# Editing a nanobody against an Actinomycetes immunity protein

This site mixes charged and greasy chemistry. Lysine, arginine and acidic side chains lie among aromatic and aliphatic ones, spread over strands and loops. A binder has to cover the nonpolar surface while finding partners for the polar groups it shields from water.

The target is an Immunity protein 63 domain-containing protein from Actinomycetes, possibly a single domain of it: MTTISNDKFIEAVVSAAHRKVIELSEEHIFFNGPDPQVMIHIWRKDGFYFSGTSERSYRPGGEIRANDLTTVKQWLVMELFDHLRLSLHLEDIGIAFRWLSPAPHWSQDLETGELLYEGSSTGIIADISTRAALNLPWFMKHSPERLFEIAHIESTKEVCQALFGMPRVPFAKPTDRQE

The starting binder is a nanobody (VHH): QVQLQESGGGLVQAGGSLRLSCAASGGTSSIDVMAWFRQAPGKAREFAAGIDTESGSTDYEDSVKGRFTISRDNAKNTMYLQMNSLKPEDTAVYYCAALIVVFKSGIWRTLSYDYWGKGTQVTVSS

Computed backbone of the complex, before any changes:
Amino acid sequence: MTTISNDKFIEAVVSAAHRKVIELSEEHIFFNGPDPQVMIHIWRKDGFYFSGTSERSYRPGGEIRANDLTTVKQWLVMELFDHLRLSLHLEDIGIAFRWLSPAPHWSQDLETGELLYEGSSTGIIADISTRAALNLPWFMKHSPERLFEIAHIESTKEVCQALFGMPRVPFAKPTDRQE
Amino acid sequence: QVQLQESGGGLVQAGGSLRLSCAASGGTSSIDVMAWFRQAPGKAREFAAGIDTESGSTDYEDSVKGRFTISRDNAKNTMYLQMNSLKPEDTAVYYCAALIVVFKSGIWRTLSYDYWGKGTQVTVSS
């Protein structure tokens, strides 16, 4: 049975980023993020899968809650995307600290944090203060494995075409974040 | 599965007091925050008070600060809401809620809680 601690995809992605997975339990791992003061965590609790970060706390703050580990794997590749490319000596696409425009058909219930597809619940909660709320849906169009393959494409124009369906990153405009 | 059961609601005169209890069972060591929400007739459900089960930190809606006190008995897995100086506008169904993971925004006031009790009616007469 595959647990978070023995998931080969997570291990492969983290290793490609020149980081080492540290196991707290079979269902809770962490590793150093690109920012050396931030630990990235992936864990399962009460039937849900979570991703999030910690700095000086022994308890990570959640960013994503999902019913399926696939969503957290997509999040992982997204969070490490620029760092993975730099680790491969490729040009990043500049999304590490940037918000994207809302993906077509996706929205968020700001009272609950739930991501909605065409107005319907997806069962995914994203922290309203992090870029995952806007950015993750773009990555969810692809399997985790395909996302990892896309990270290895040399041309940034081709990367953007594969990820977003256009030759450039769809960065958020000032008006895209109105509440 | 976490299960939450409220008790202690009822009818009380303005200026009076009530103490609500929420007994938690099933997987209770995994709960990060416990909270009370309330819903007055014809209004949206709103946060009233919350407590972080690890740190003991509390948070209160402005309208109840100084009148309500939230506490938790870890040995009994029971959360309490002491409600003093009650006003007619405190009339509502009070719900116990549990959050298994605190999100980075640290917002306890959202309706994103993972488990909910069935609620207990509090009615404050003038």

All structures and binding outcomes here are computed, and none has been measured. Numbering is sequential along each chain and follows no antibody scheme. Every edit is in the binder, and each mutant is built from and compared with the running best, initially the starting nanobody.

## T110F+Y115F

Owing to T110F+Y115F, the complex is predicted to weaken sharply. In CDR3, Thr110 only grazes target Glu111, while Tyr115 hydrogen-bonds to target Asp46. The mutant has no reliably modelled position on the target. Phenylalanine lacks tyrosine's hydroxyl, a plausible loss, but the added bulk at 110 could also be responsible.

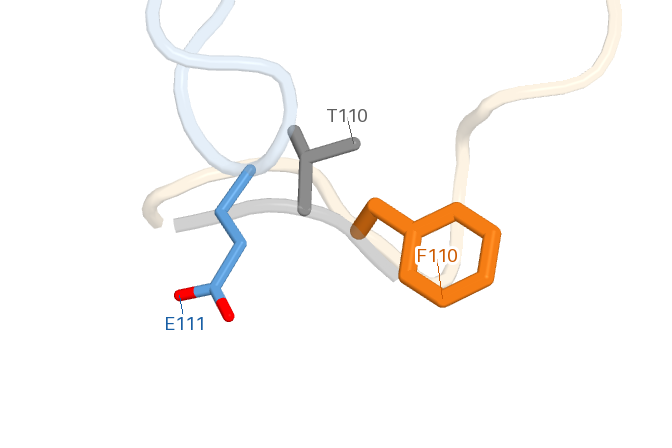
T110F near target Glu111, with the old side chain in gray, the new one in orange and target residues in blue. Each close-up shows one of several predicted models, with close polar atoms joined by dashes; only those that persist from model to model count as bonds in the text.

## D114W+Y115R

The D114W+Y115R variant is thought to leave this binder far less able to bind the target. These CDR3 edits replace Asp114, which salt-bridges to target Arg65, and Tyr115, the partner of target Asp46. No dependable complex emerges. Tryptophan cannot offer arginine a countercharge, though the paired edits leave its share of the loss uncertain.

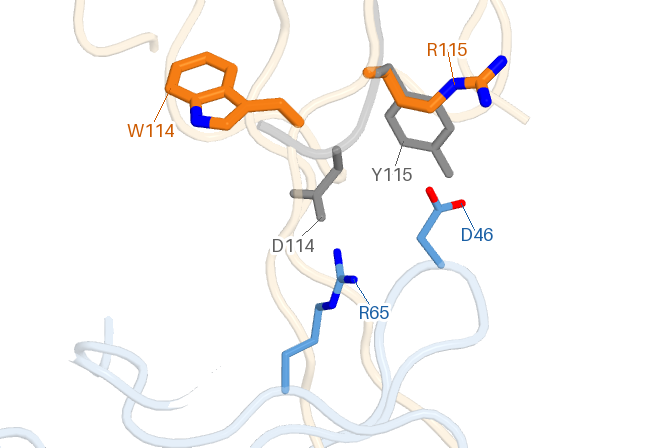
D114W+Y115R laid onto the earlier pose, with target Asp46 and Arg65.

## Y115R

Think of Y115R alone as a large predicted downgrade to binding. Arginine could in principle pair with target Asp46, yet the modelled docking becomes unreliable even with binder Asp114 intact. The geometry of tyrosine's ring and hydroxyl seems to matter more than an opposite charge.

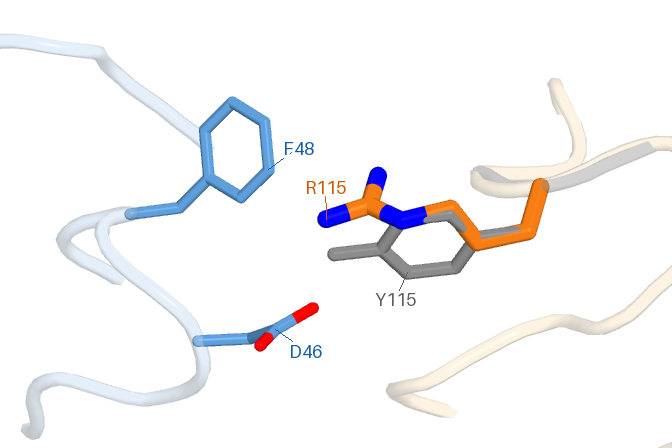
Y115R laid onto the earlier pose, with target Asp46 and Phe48.

## D32I

Owing to D32I, the modelled complex weakens greatly. Asp32 in CDR1 forms salt bridges with target Lys45 and Arg59 and also rests against Arg59. With isoleucine there, no clear binding arrangement is found, probably because a hydrocarbon cannot compensate those positive charges.

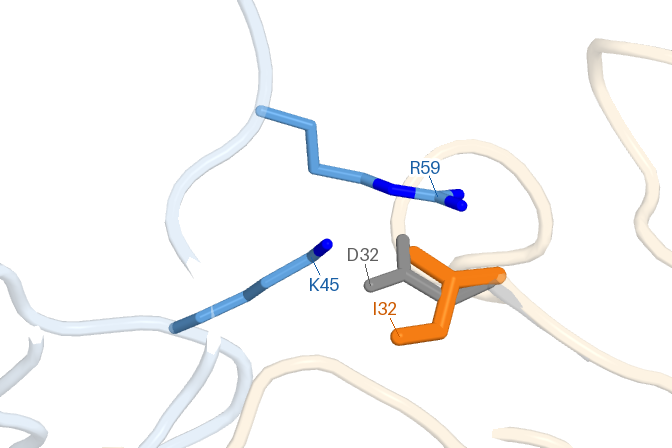
D32I laid onto the earlier pose, with target Lys45 and Arg59.

## T28V+E54G

The T28V+E54G variant is expected to leave this binder much less able to bind. Thr28 in CDR1 has no persistent target contact, whereas Glu54 in CDR2 salt-bridges to target Arg59. The mutant's placement is uncertain. Glycine removes the side chain facing Arg59 and loosens the backbone, but its effect cannot be separated from the valine's.

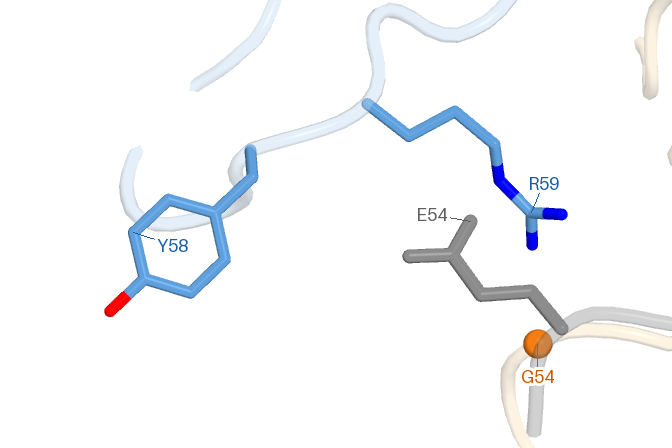
E54G beside target Tyr58 and Arg59.

## E54Y+G106L

Think of E54Y+G106L as a predicted upgrade to binding. Tyr54 trades the salt bridge for packing against target Arg59, whose flat guanidinium group suits an aromatic neighbour. In CDR3, Leu106 reaches target Gly113 and Ile128, where glycine made no lasting contact.

Nearby, binder Ser105 gains a hydrogen bond to the target's Ile128 backbone, while binder Lys104 and Ile107 lose their packing on target Glu63 and Ile128, respectively. Either edit or both may explain the gain, and both enter the running best.

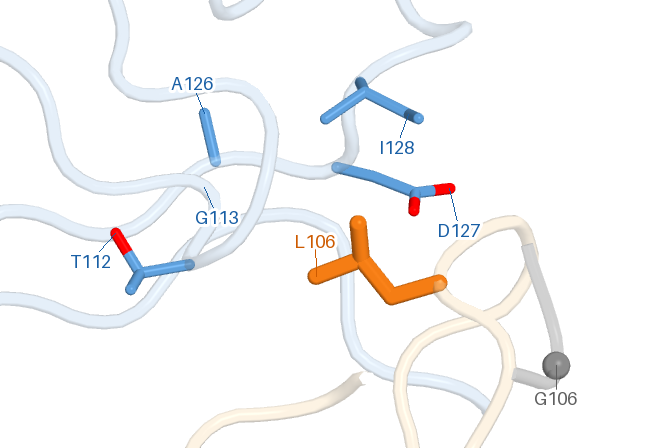
G106L with target Thr112, Gly113, Ala126, Asp127 and Ile128, the old binder laid onto the new pose.

## V101M

Owing to V101M, the complex is predicted to weaken severely. Val101 in CDR3 sits against the rings of target Trp43 and Phe50, and methionine yields no trustworthy docking. Both side chains are hydrophobic, so the likely issue is shape: compact, branched valine fits where a longer, flexible chain may not.

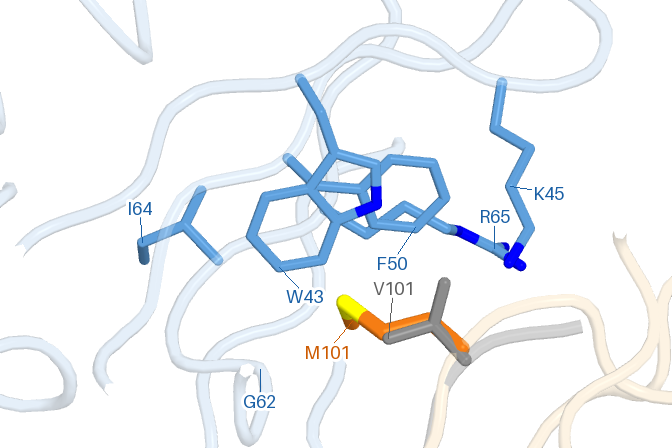
V101M among target Trp43, Lys45, Phe50, Gly62, Ile64 and Arg65.

## F103S

The F103S variant is thought to leave this binder far less able to bind. Phe103 in CDR3 nestles among target Phe50, the Gly62 to Arg65 strand and the Ile125 to Asp127 stretch. With serine, the model cannot place the binder convincingly. A small polar side chain presumably leaves this largely nonpolar pocket unfilled.

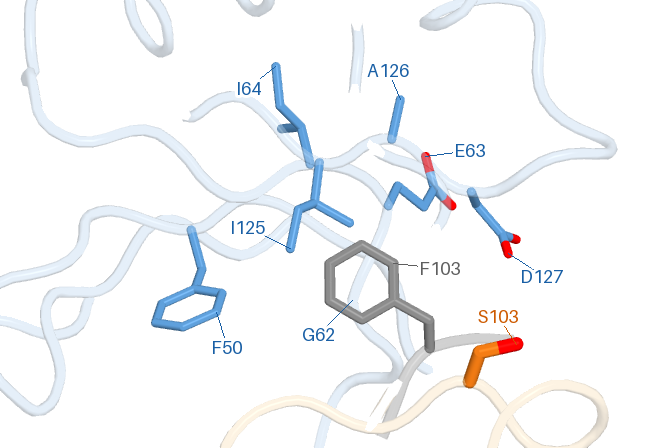
F103S laid onto the earlier pose, with target Phe50, Gly62, Glu63, Ile64, Ile125, Ala126 and Asp127.

## S29R+K104S

Think of S29R+K104S as a major downgrade to predicted binding. Ser29 in CDR1 touches target Lys45 and hydrogen-bonds to Asp46, while Arg29 keeps no stable contact, perhaps repelled by the lysine. In CDR3, Ser104 gives up Lys104's salt bridge to target Glu63 and instead hydrogen-bonds to Asp127. Binder Tyr115 gains packing on target Asp46. The new contacts apparently fall short, and neither edit can be singled out.

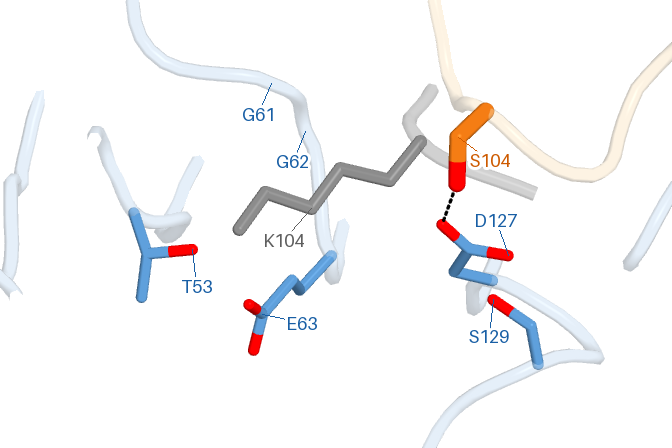
K104S with target Thr53, Gly61, Gly62, Glu63, Asp127 and Ser129.

## V102Y

With V102Y, the modelled complex stays about as strong as before. This CDR3 residue hydrogen-bonds to target Gly62 from backbone to backbone, a link that tyrosine preserves. The ring adds packing on target Arg59 without evident benefit, suggesting that the main chain matters most here. The running best keeps valine.

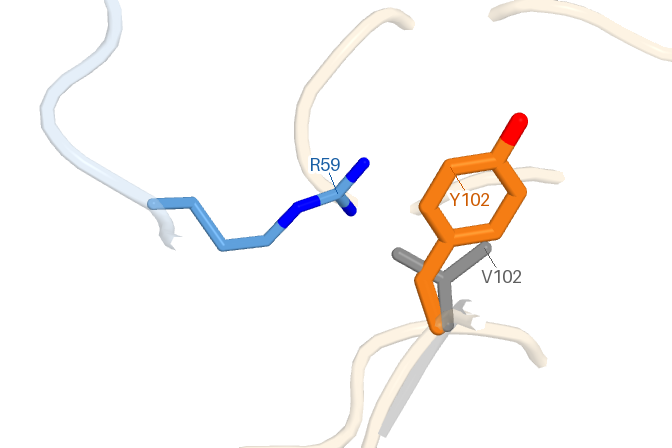
V102Y beside target Arg59.

## D52R

The D52R variant is expected to leave this binder much less able to bind. Asp52 in CDR2 salt-bridges to target Arg59, and the mutant has no well-defined place on the target. Reversing the charge probably turns attraction into repulsion, besides adding bulk.

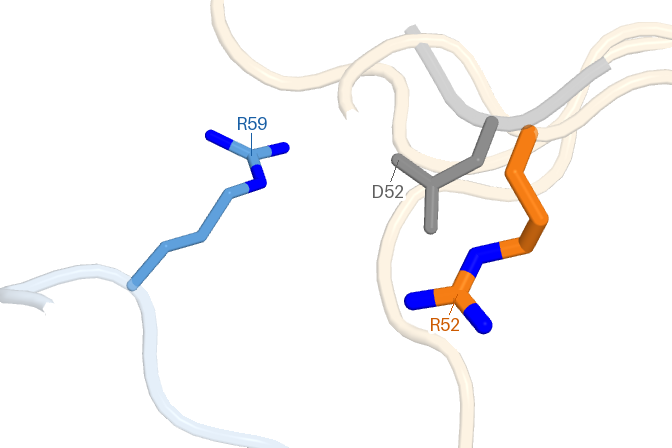
D52R beside target Arg59.

## S29I

Think of S29I as an upgrade to computed binding. Isoleucine gives up serine's hydrogen bond to target Asp46 but packs against both Lys45 and Asp46, and binder Tyr115 now leans on Asp46 too. Charged residues have carbon stems, and covering them may be worth more than an exposed hydrogen bond. Ile29 joins the running best.

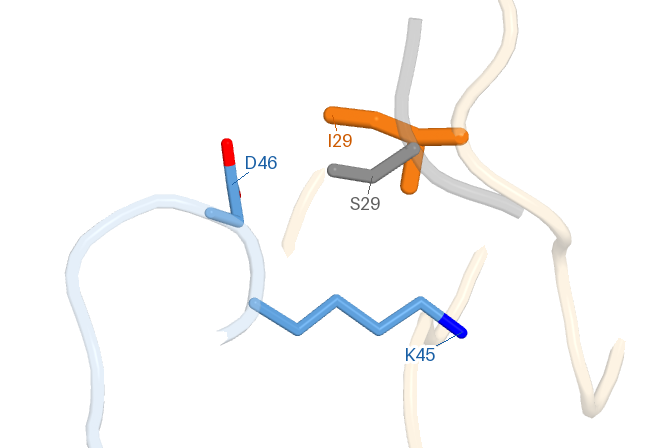
S29I beside target Lys45 and Asp46.

## W108R

Owing to W108R, the complex is predicted to strengthen. Neither side chain at this CDR3 position touches the target consistently, so direct contact does not explain the gain. Instead, binder Arg109 acquires a salt bridge with target Glu111 and a hydrogen bond to the Leu110 backbone, and the backbone of binder Lys104 bonds to target Asp127. The loop may be settling differently. Arg108 is carried forward.

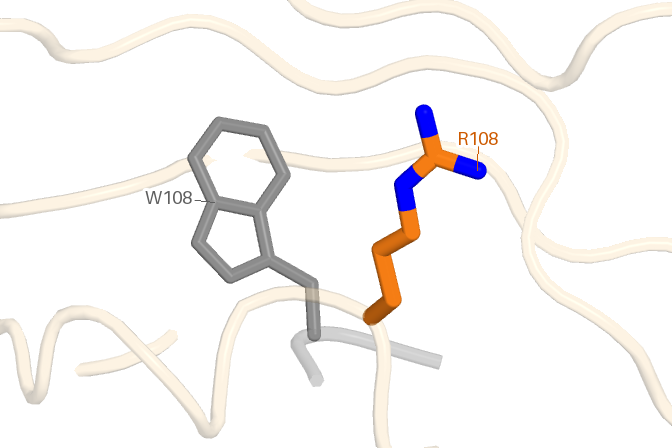
W108R, with no target residue close enough to draw.

## S105G

The S105G variant is thought to leave this binder far less able to bind. Ser105 in CDR3 hydrogen-bonds to target Asp127 through both backbone and side chain, and it bonds to the backbone of Ile128 while resting against that residue. Glycine retains none of this. Binder Tyr54, Arg109 and Tyr115 also lose contacts with target Tyr58, Leu110 and Asp46, respectively, suggesting that the serine steadies the wider interface.

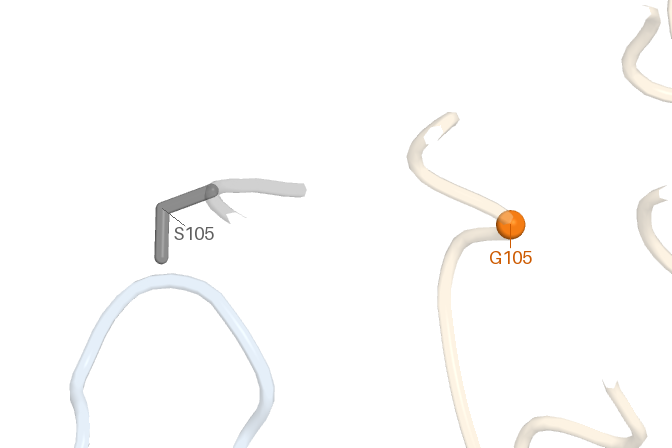
S105G, with the old binder laid onto the new pose and no target residue close enough to draw.

## D32Y

Think of D32Y as a steep predicted downgrade to binding. The salt bridges from Asp32 to target Lys45 and Arg59 are no longer possible, and no credible complex is modelled. An aromatic ring fares as poorly as isoleucine did, which points to a need for a small acid.

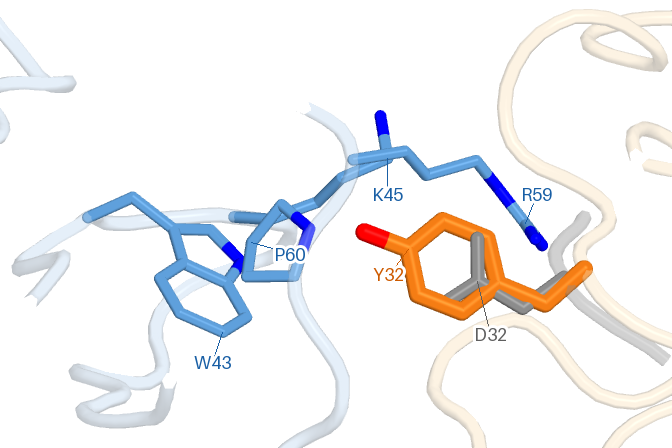
D32Y with target Trp43, Lys45, Arg59 and Pro60.

## Y54E

Owing to Y54E, the modelled complex weakens. In the running best, Tyr54 lies against target Tyr58 and Arg59. The restored glutamate touches Arg59 and hydrogen-bonds to its backbone, but it loses Tyr58 and does not regain the original salt bridge. This isolates a contribution from tyrosine, probably through its broader packing surface, and Tyr54 stays.

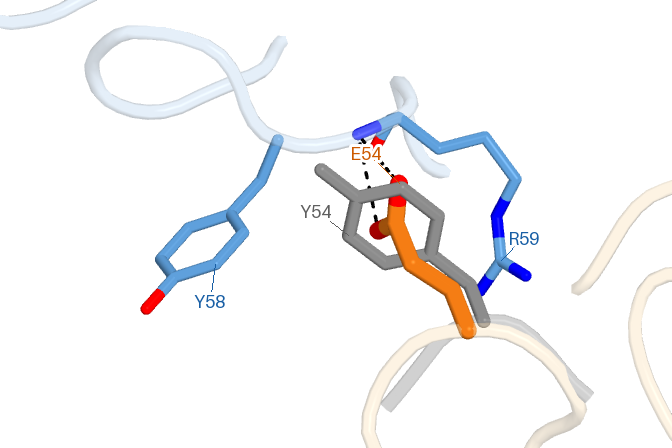
Y54E beside target Tyr58 and Arg59.

## D32W+Y54D

The D32W+Y54D variant is expected to leave this binder far less able to bind. It removes both Asp32's salt bridges to target Lys45 and Arg59 and Tyr54's packing on Tyr58 and Arg59, and the docking becomes indeterminate. An acid at 54 apparently cannot replace the one at 32, although these edits' separate effects are unknown.

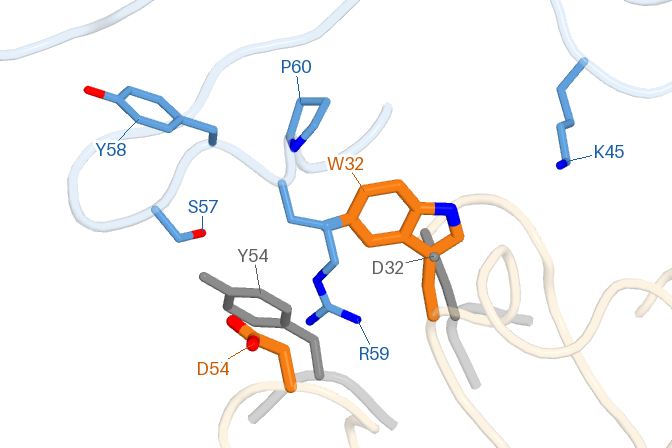
D32W+Y54D with target Lys45, Ser57, Tyr58, Arg59 and Pro60.

## What this target wants from a binder

The best design overall carries S29I+E54Y+G106L+W108R. Its interface is confidently modelled, and it is predicted to bind far better than the start.

Final sequence: QVQLQESGGGLVQAGGSLRLSCAASGGTISIDVMAWFRQAPGKAREFAAGIDTYSGSTDYEDSVKGRFTISRDNAKNTMYLQMNSLKPEDTAVYYCAALIVVFKSLIRRTLSYDYWGKGTQVTVSS

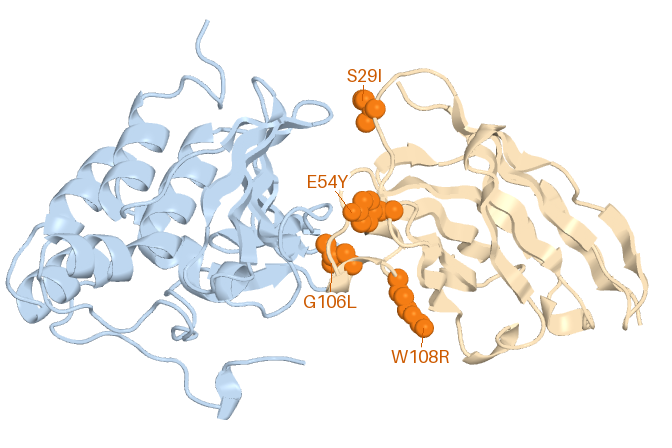
The final complex, with the target in pale blue, the binder in pale orange and side chains that differ from the start as orange spheres.

The predictions favor small acids at binder positions 32 and 52, facing the target's Lys45 and Arg59 patch, flanked by the packing surfaces of Ile29 and Tyr54. In CDR3, they favor compact Val101 against target Trp43 and Phe50, aromatic Phe103 in the adjoining pocket, Ser105 bonded to target Asp127 and Ile128, and Tyr115 at target Asp46.

Binder position 102 works through its backbone and accepts valine or tyrosine, while Arg108 seems to help indirectly. Leu106 against target Ile128 and Asp114 against target Arg65 belong to the final interface, but neither is tested alone.

The predictions argue against replacing the acids at 32 and 52 with hydrophobic or positive side chains, lengthening Val101, shrinking Phe103 or Ser105, and swapping Tyr115 for arginine merely to match a charge.